Student: The target is a HEAT repeat domain-containing protein from Aquimarina algicola.

Target sequence: MSRDVVDTFAYNEYWLWNDTIKASESNPYEVIYQTEDEKNIIHYIEDHLLGVHYLLLRGEQLDELTKIIHSKLEVFKIQELFELISKETSIPDLIQYIYFVAVASPSNFKDDYYENYRELLFDINENVKLAAIGGLGYIEWKEFREDLVKVFENDESKKVRASAETMIKGIDLLL

Starting minibinder: VDDDAPYEASPLRAGGGLRGRTLAHAREELPEFFPNSFYVALPLPSPASPPSVDEPIERLREILR

Predicted structure:
Amino acid sequence: MSRDVVDTFAYNEYWLWNDTIKASESNPYEVIYQTEDEKNIIHYIEDHLLGVHYLLLRGEQLDELTKIIHSKLEVFKIQELFELISKETSIPDLIQYIYFVAVASPSNFKDDYYENYRELLFDINENVKLAAIGGLGYIEWKEFREDLVKVFENDESKKVRASAETMIKGIDLLL
Amino acid sequence: VDDDAPYEASPLRAGGGLRGRTLAHAREELPEFFPNSFYVALPLPSPASPPSVDEPIERLREILR
């Protein structure tokens, strides 16, 4: 269970517990830790919209903290996720990987990430497309607007076109 | 495919989007330790769950209302 795994890891790394926030309709379950040197805060999040669990690391020297975590804890890397996405035949598993890679996205545009992710917006499966559109709410790169316009204009599914339109509005009003 | 560091630390976005709202509660609890800061997100193995492809878009519709 990821709560126990993360809590044990935090104990072994001397991360100090700060708070635990119970899940509600409007917020995820979250545990907040601080590193002993006080340079970093770590959020353990059980995301209530996507149904995925992740660590969110804040502060400075994140390259160092990330290397430690990768060496000692099972976490997904973006390249690994896109490789899994390319091979996965189970739609529920594919959707989970899409949500993982969306959560893991950097805030600044990266061309290789963009090219890999955009293909999902044009998948043959309706639920894959809907998941990819929803994941853009976490990625928040305006560069996807042009792809969303193509989906809105051309996709055969009314539900997919409506979702693309909503996300276009999100980009225009919030970014 | 470029395999440099998988992501850059970035300013945490202010605003009402899905990601920013996830952090709103923690920001209220820890203001003096969290001036504007960069972040990295690392996905963990998660339990299997039924696919819900509607929830993020429905939540965004509520935000945009």

Tutor: Every structure and binding outcome here is a computer prediction, not a measurement.

Student: What does Val53→Asn do in the binder?

Tutor: Predicted affinity falls. This loop valine nestles against the target's Ile95, Asn127, Leu130 and Ala131. Asparagine makes hydrogen bonds but loses the packing on Ile95 and Leu130, suggesting that this mostly oily patch prefers a nonpolar side chain.

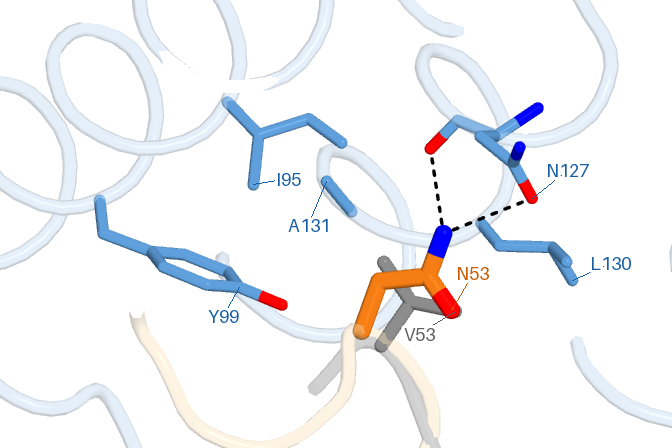
Val53→Asn near Ile95, Asn127 and Leu130, with the old side chain gray, the new one orange and target residues blue. Dashes in these pictures mark polar contacts in a single prediction; a bond that most other predictions lack is treated as absent in the text.

Student: What about Ser37→Tyr, Leu42→Trp and Leu44→Phe together?

Tutor: They underperform the parent in silico. Tyr37 trades a hydrogen bond to the target's Arg58 for packing. The bulkier loop residues 42 and 44 lose backbone hydrogen bonds to target Leu55 and His53, and the binder's strand loses its pairing with Leu57 and Gly59. Crowding may be responsible, but no single change can be blamed.

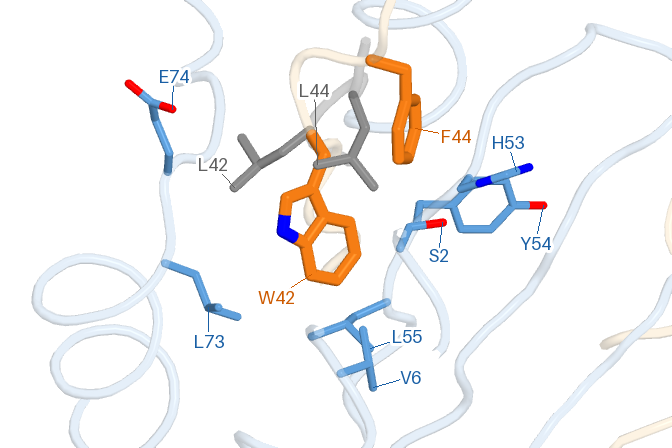
Leu42→Trp and Leu44→Phe near target His53, Leu55 and Leu73, with the old binder laid onto the new pose.

Student: And Phe33→Lys, Pro45→Ile and Pro56→Ser?

Tutor: A large predicted loss, with no reliable placement of the binder. In the parent, Phe33 only grazes the target, loop Pro45 rests on target Glu74 and Phe76, and helical Pro56 on Leu50 and Gly134. Replacing the prolines could cost both packing and rigidity.

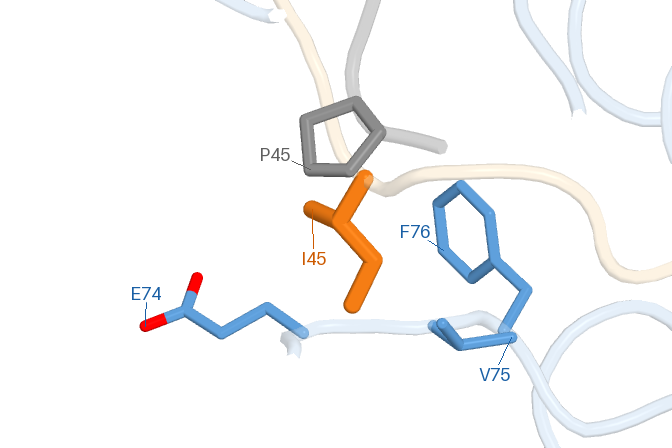
Pro45→Ile beside target Glu74, Val75 and Phe76.

Student: How does Leu60→His fare?

Tutor: Predicted affinity holds about steady, so the parent stays. On the binder's second helix, histidine keeps leucine's contacts with target Thr166 and Met167 and adds Gly170. A more polar ring apparently covers this surface adequately.

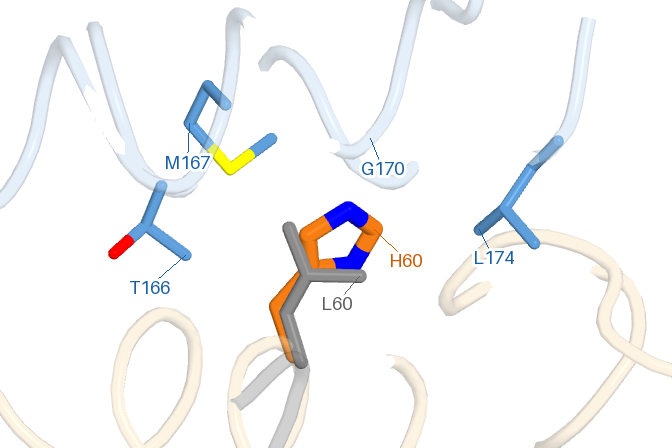
Leu60→His near target Thr166, Met167 and Gly170.

Student: What happens with Leu44→Tyr alone?

Tutor: It is disfavored by the calculation. Leucine fits among the target's Tyr44, His53, Tyr54, Leu55 and Leu73, whereas tyrosine lies against Ser2 and Val5. The binder shifts, losing backbone pairing with target Leu57 and Gly59. As with phenylalanine earlier, the ring seems too large for leucine's niche.

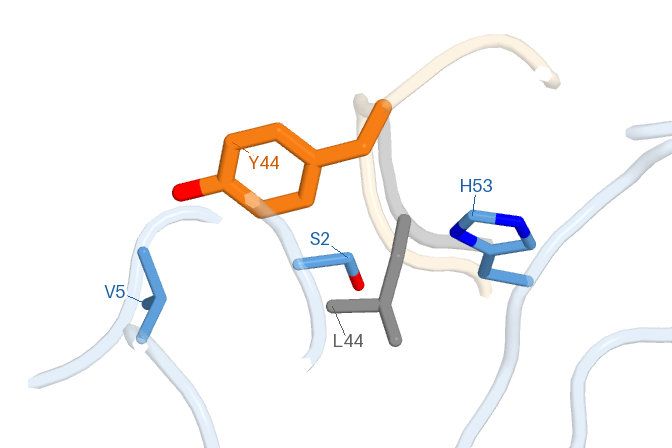
Leu44→Tyr near target Ser2, Val5 and His53, with the old binder laid onto the new pose.

Student: And Tyr7→Ile?

Tutor: The calculation is essentially indifferent. This loop position gives up a hydrogen bond to target Thr66 and packing on Ile78, touching Asp63 instead. Tyrosine's contacts look dispensable, though the parent is retained.

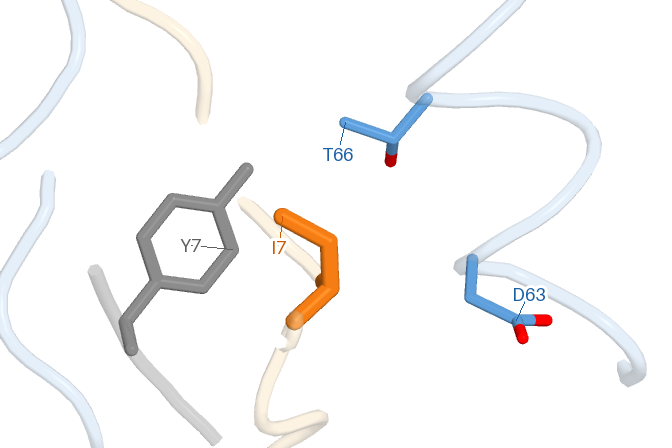
Tyr7→Ile near target Asp63 and Thr66, with the old binder laid onto the new pose.

Student: Suppose we combine Arg19→His, Ile57→Glu and Leu64→Tyr?

Tutor: Predicted affinity falls sharply, and no dependable pose emerges. From the first helix, Arg19 hydrogen-bonds to target Ser105 and the backbones of Ala102, Val103 and Tyr138, a network histidine probably cannot span. On the second, Ile57 covers target Ile133 and Gly134, an awkward spot for a charge, while Leu64 meets Leu173 and Leu174. Any of these changes could contribute.

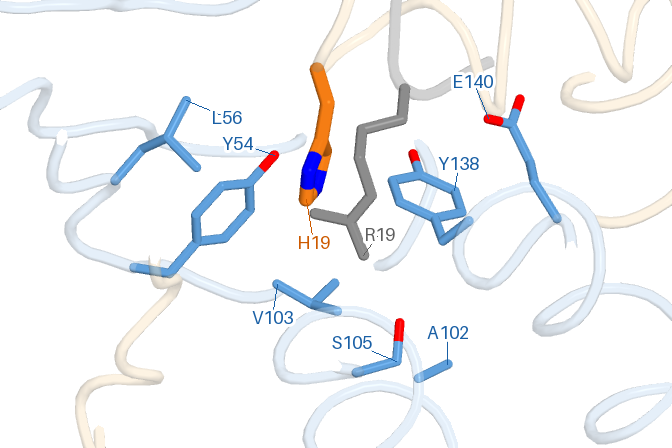
Arg19→His near target Ala102, Val103, Ser105 and Tyr138.

Student: What does Glu29→Arg do?

Tutor: It brings a predicted gain, and this candidate becomes the parent. The loop glutamate sits close to the target's similarly negative Asp19. Arginine packs against that aspartate and forms a salt bridge, presumably turning repulsion into attraction.

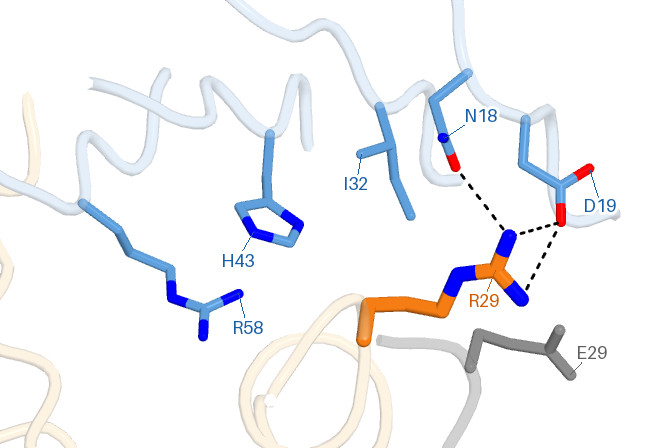
Glu29→Arg near target Asn18, Asp19 and Ile32.

Student: And Ala41→Gln on that parent?

Tutor: Predicted affinity falls. Alanine, in the binder's strand, touches target Val103. Glutamine keeps that contact, reaches Leu56 and hydrogen-bonds to Tyr54, but the binder's Arg29 loses its salt bridge. Fitting a longer polar group here may disturb the interface elsewhere.

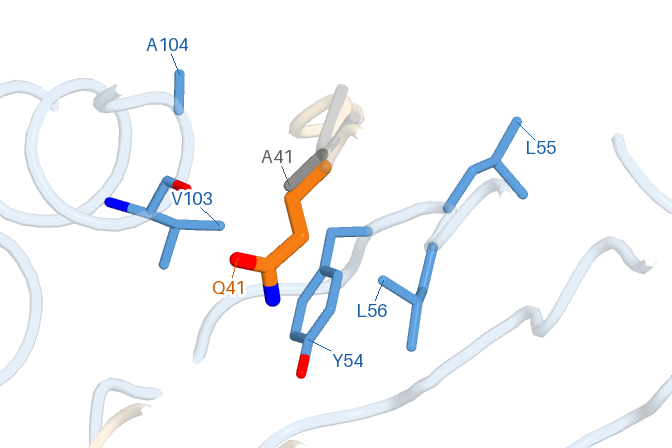
Ala41→Gln near target Tyr54, Leu56 and Val103.

Student: What about Ser37→Tyr, Tyr39→Ile and Ala41→Pro?

Tutor: This candidate outperforms in silico and becomes the parent. Tyr37 exchanges serine's bond to target Arg58 for one to Ser107 and packs on Leu56. Where Tyr39 meets just Leu56, isoleucine also reaches Tyr54, Val103 and Ala104. Position 41 moves from Val103 to Phe76, Phe100 and Ala104, the site previously held by binder Pro43.

The strand appears to slide by two residues, so binder Phe38 replaces Val40 as the partner of target Leu57. Better nonpolar packing may explain the gain, but the credit belongs to the set.

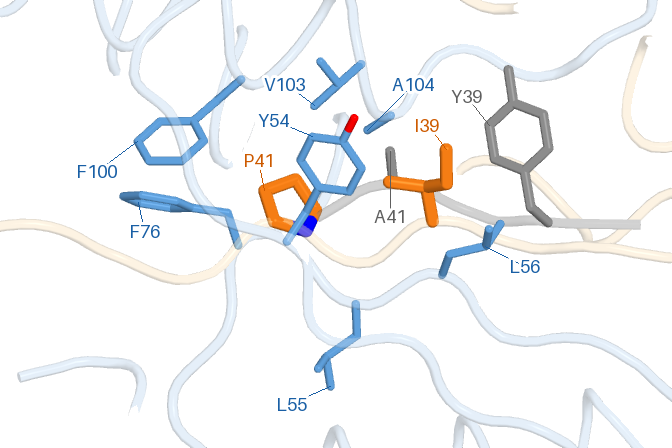
Ala41→Pro and Tyr39→Ile near target Tyr54, Phe76, Phe100 and Val103, with the old binder laid onto the new pose.

Student: Does Glu32→Ala matter?

Tutor: Predicted affinity barely moves, and the parent stands. Neither side chain has a lasting contact with the target from this loop position.

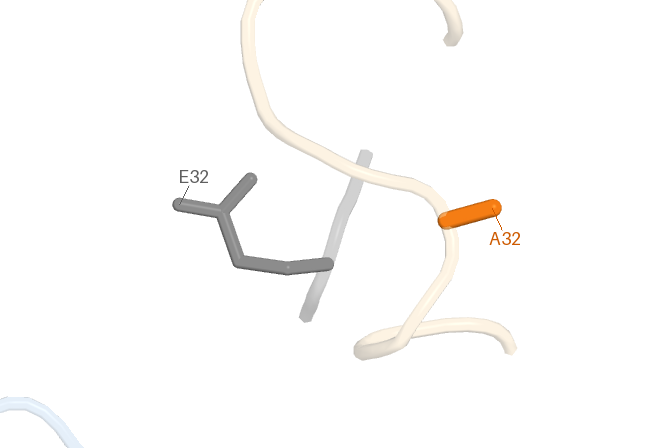
Glu32→Ala, with no target residue near enough to draw.

Student: How about Tyr7→Trp, Pro56→Glu and Leu60→Gln?

Tutor: They are strongly disfavored by the calculation, which finds no convincing pose. Tyr7 now only brushes the target, but Pro56 packs on its Leu50 and Gly134, and Leu60 on Thr166 and Met167. Since position 60 tolerates histidine, a charge at 56 is a plausible suspect, though it is never tested alone.

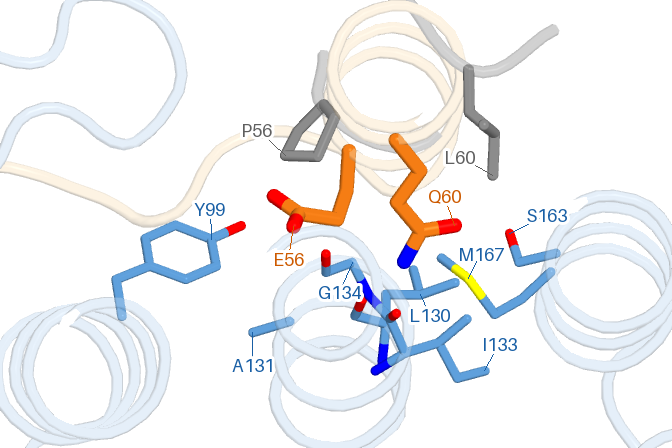
Leu60→Gln and Pro56→Glu near target Gly134 and Met167, with the candidate laid onto the parent's pose.

Student: And Leu44→Lys, Pro51→Asp and Ser52→Glu?

Tutor: The result is a predicted loss. In this parent, Leu44 rests on target Val52, His53 and Phe100; lysine keeps only His53 of these and bonds to Gly51's backbone. Asp51 abandons proline's packing on target Pro92, Ile95, Gln96 and Tyr99, and Glu52 loses the backbone hydrogen bond to Tyr99. Together, these charges seem to loosen the loop.

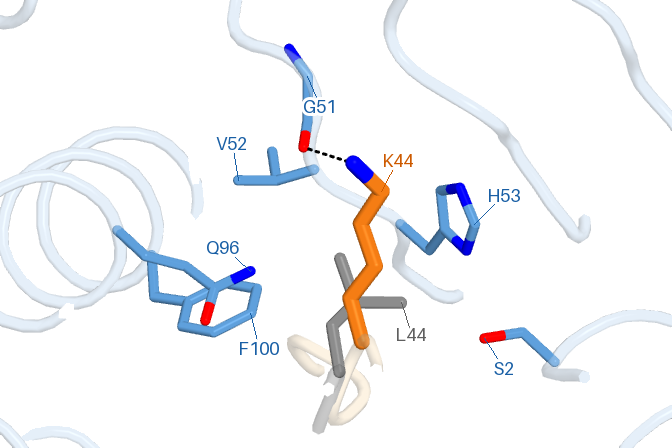
Leu44→Lys near target Gly51, Val52, His53 and Phe100.

Student: What does Glu55→Ala do?

Tutor: It performs much like the parent in silico and is not kept. This helical glutamate only skims target His48 and Leu49, and alanine still skims Leu49, so little seems at stake.

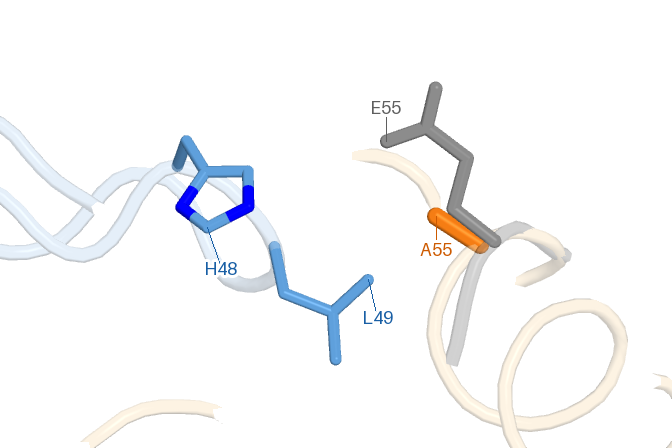
Glu55→Ala beside target His48 and Leu49.

Student: What about Ala26→Gly, Leu44→Val and Asp54→Glu?

Tutor: Predicted affinity falls steeply, and the pose shifts. Gly26 loses alanine's contacts with target His43 and Arg58 and may weaken the first helix. The shorter Val44 retains His53 but lets go of Val52 and Phe100. Glu54 preserves the salt bridge to target Lys159, so lost packing looks the likelier cause.

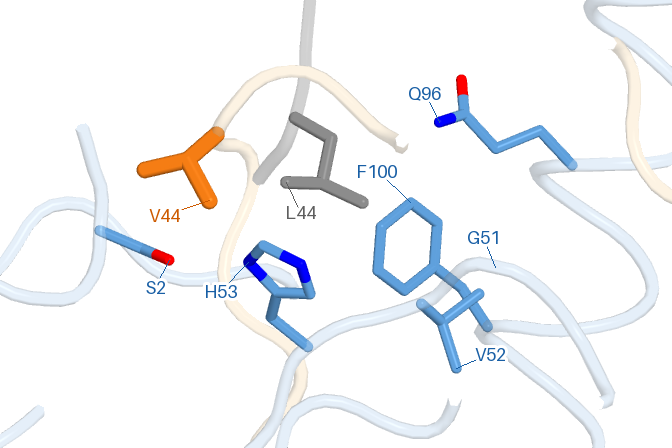
Leu44→Val near target Val52, His53 and Phe100.

Student: And Ile39→Val?

Tutor: There is no clear predicted gain or loss, so isoleucine stays. Valine loses target Leu56 but still meets Tyr54, Val103 and Ala104. Either branched, nonpolar side chain appears to suit this strand position.

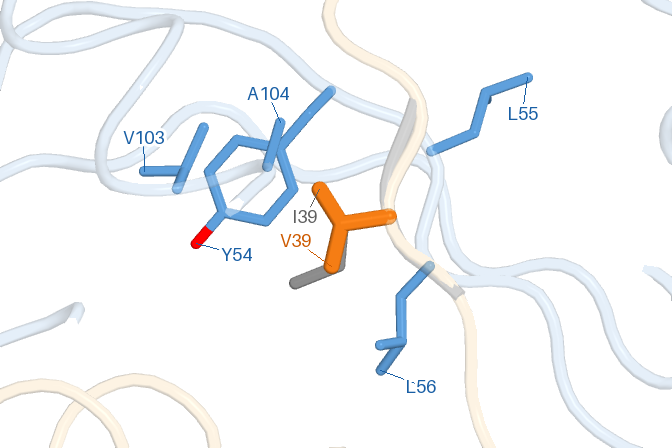
Ile39→Val near target Tyr54, Leu56, Val103 and Ala104.

Student: How do Glu8→Arg, Phe38→Glu and Ser49→Leu fare?

Tutor: They underperform in silico. Loop positions 8 and 49 have little or no target contact before or after. Glu38 keeps the backbone pairing with target Leu57 and hydrogen-bonds to Thr66, but loses phenylalanine's packing on both. That trade may be the cost, although it is not isolated.

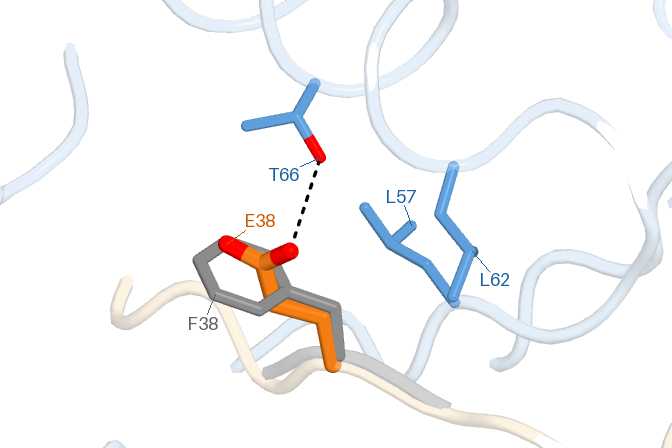
Phe38→Glu near target Leu57, Leu62 and Thr66.

Student: Which design comes out best overall?

Tutor: The one carrying Glu29→Arg, Ser37→Tyr, Tyr39→Ile and Ala41→Pro, a large predicted gain over the start.

Its sequence is: VDDDAPYEASPLRAGGGLRGRTLAHARERLPEFFPNYFIVPLPLPSPASPPSVDEPIERLREILR

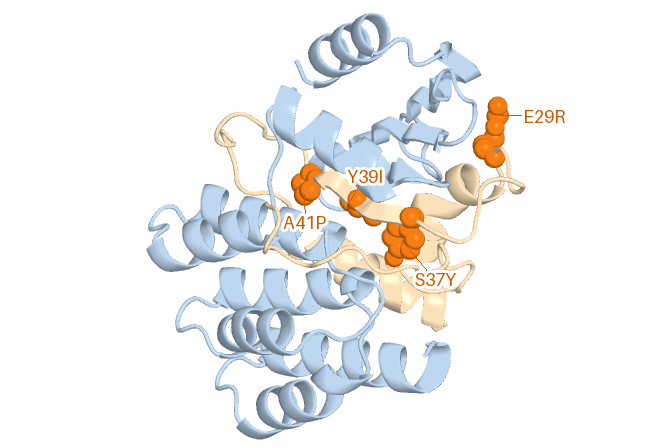
The whole final complex, with the target pale blue, the binder pale orange and side chains differing from the start as orange spheres.

Student: So what does this target want from a binder?

Tutor: The predictions favor a positive side chain at binder position 29, facing target Asp19, and a strand paired with the target's backbone at Leu55 and Leu57. Along that strand, they favor Tyr37, Ile39 and Pro41 as a set, with valine acceptable at 39. They also favor nonpolar Val53 against target Ile95 and Leu130.

Evidence from combined changes supports, less firmly, keeping the binder's Arg19 for its hydrogen bonds and Ala26, Phe38, Leu42, Leu44, Pro51, Pro56, Ile57 and Leu64 for packing. Positions 7, 32, 55 and 60 each tolerate a substitution. The predictions argue against crowding the leucine niche beside target His53 and Leu55 with aromatic rings, putting charges on nonpolar patches, or gaining a hydrogen bond at the expense of close packing.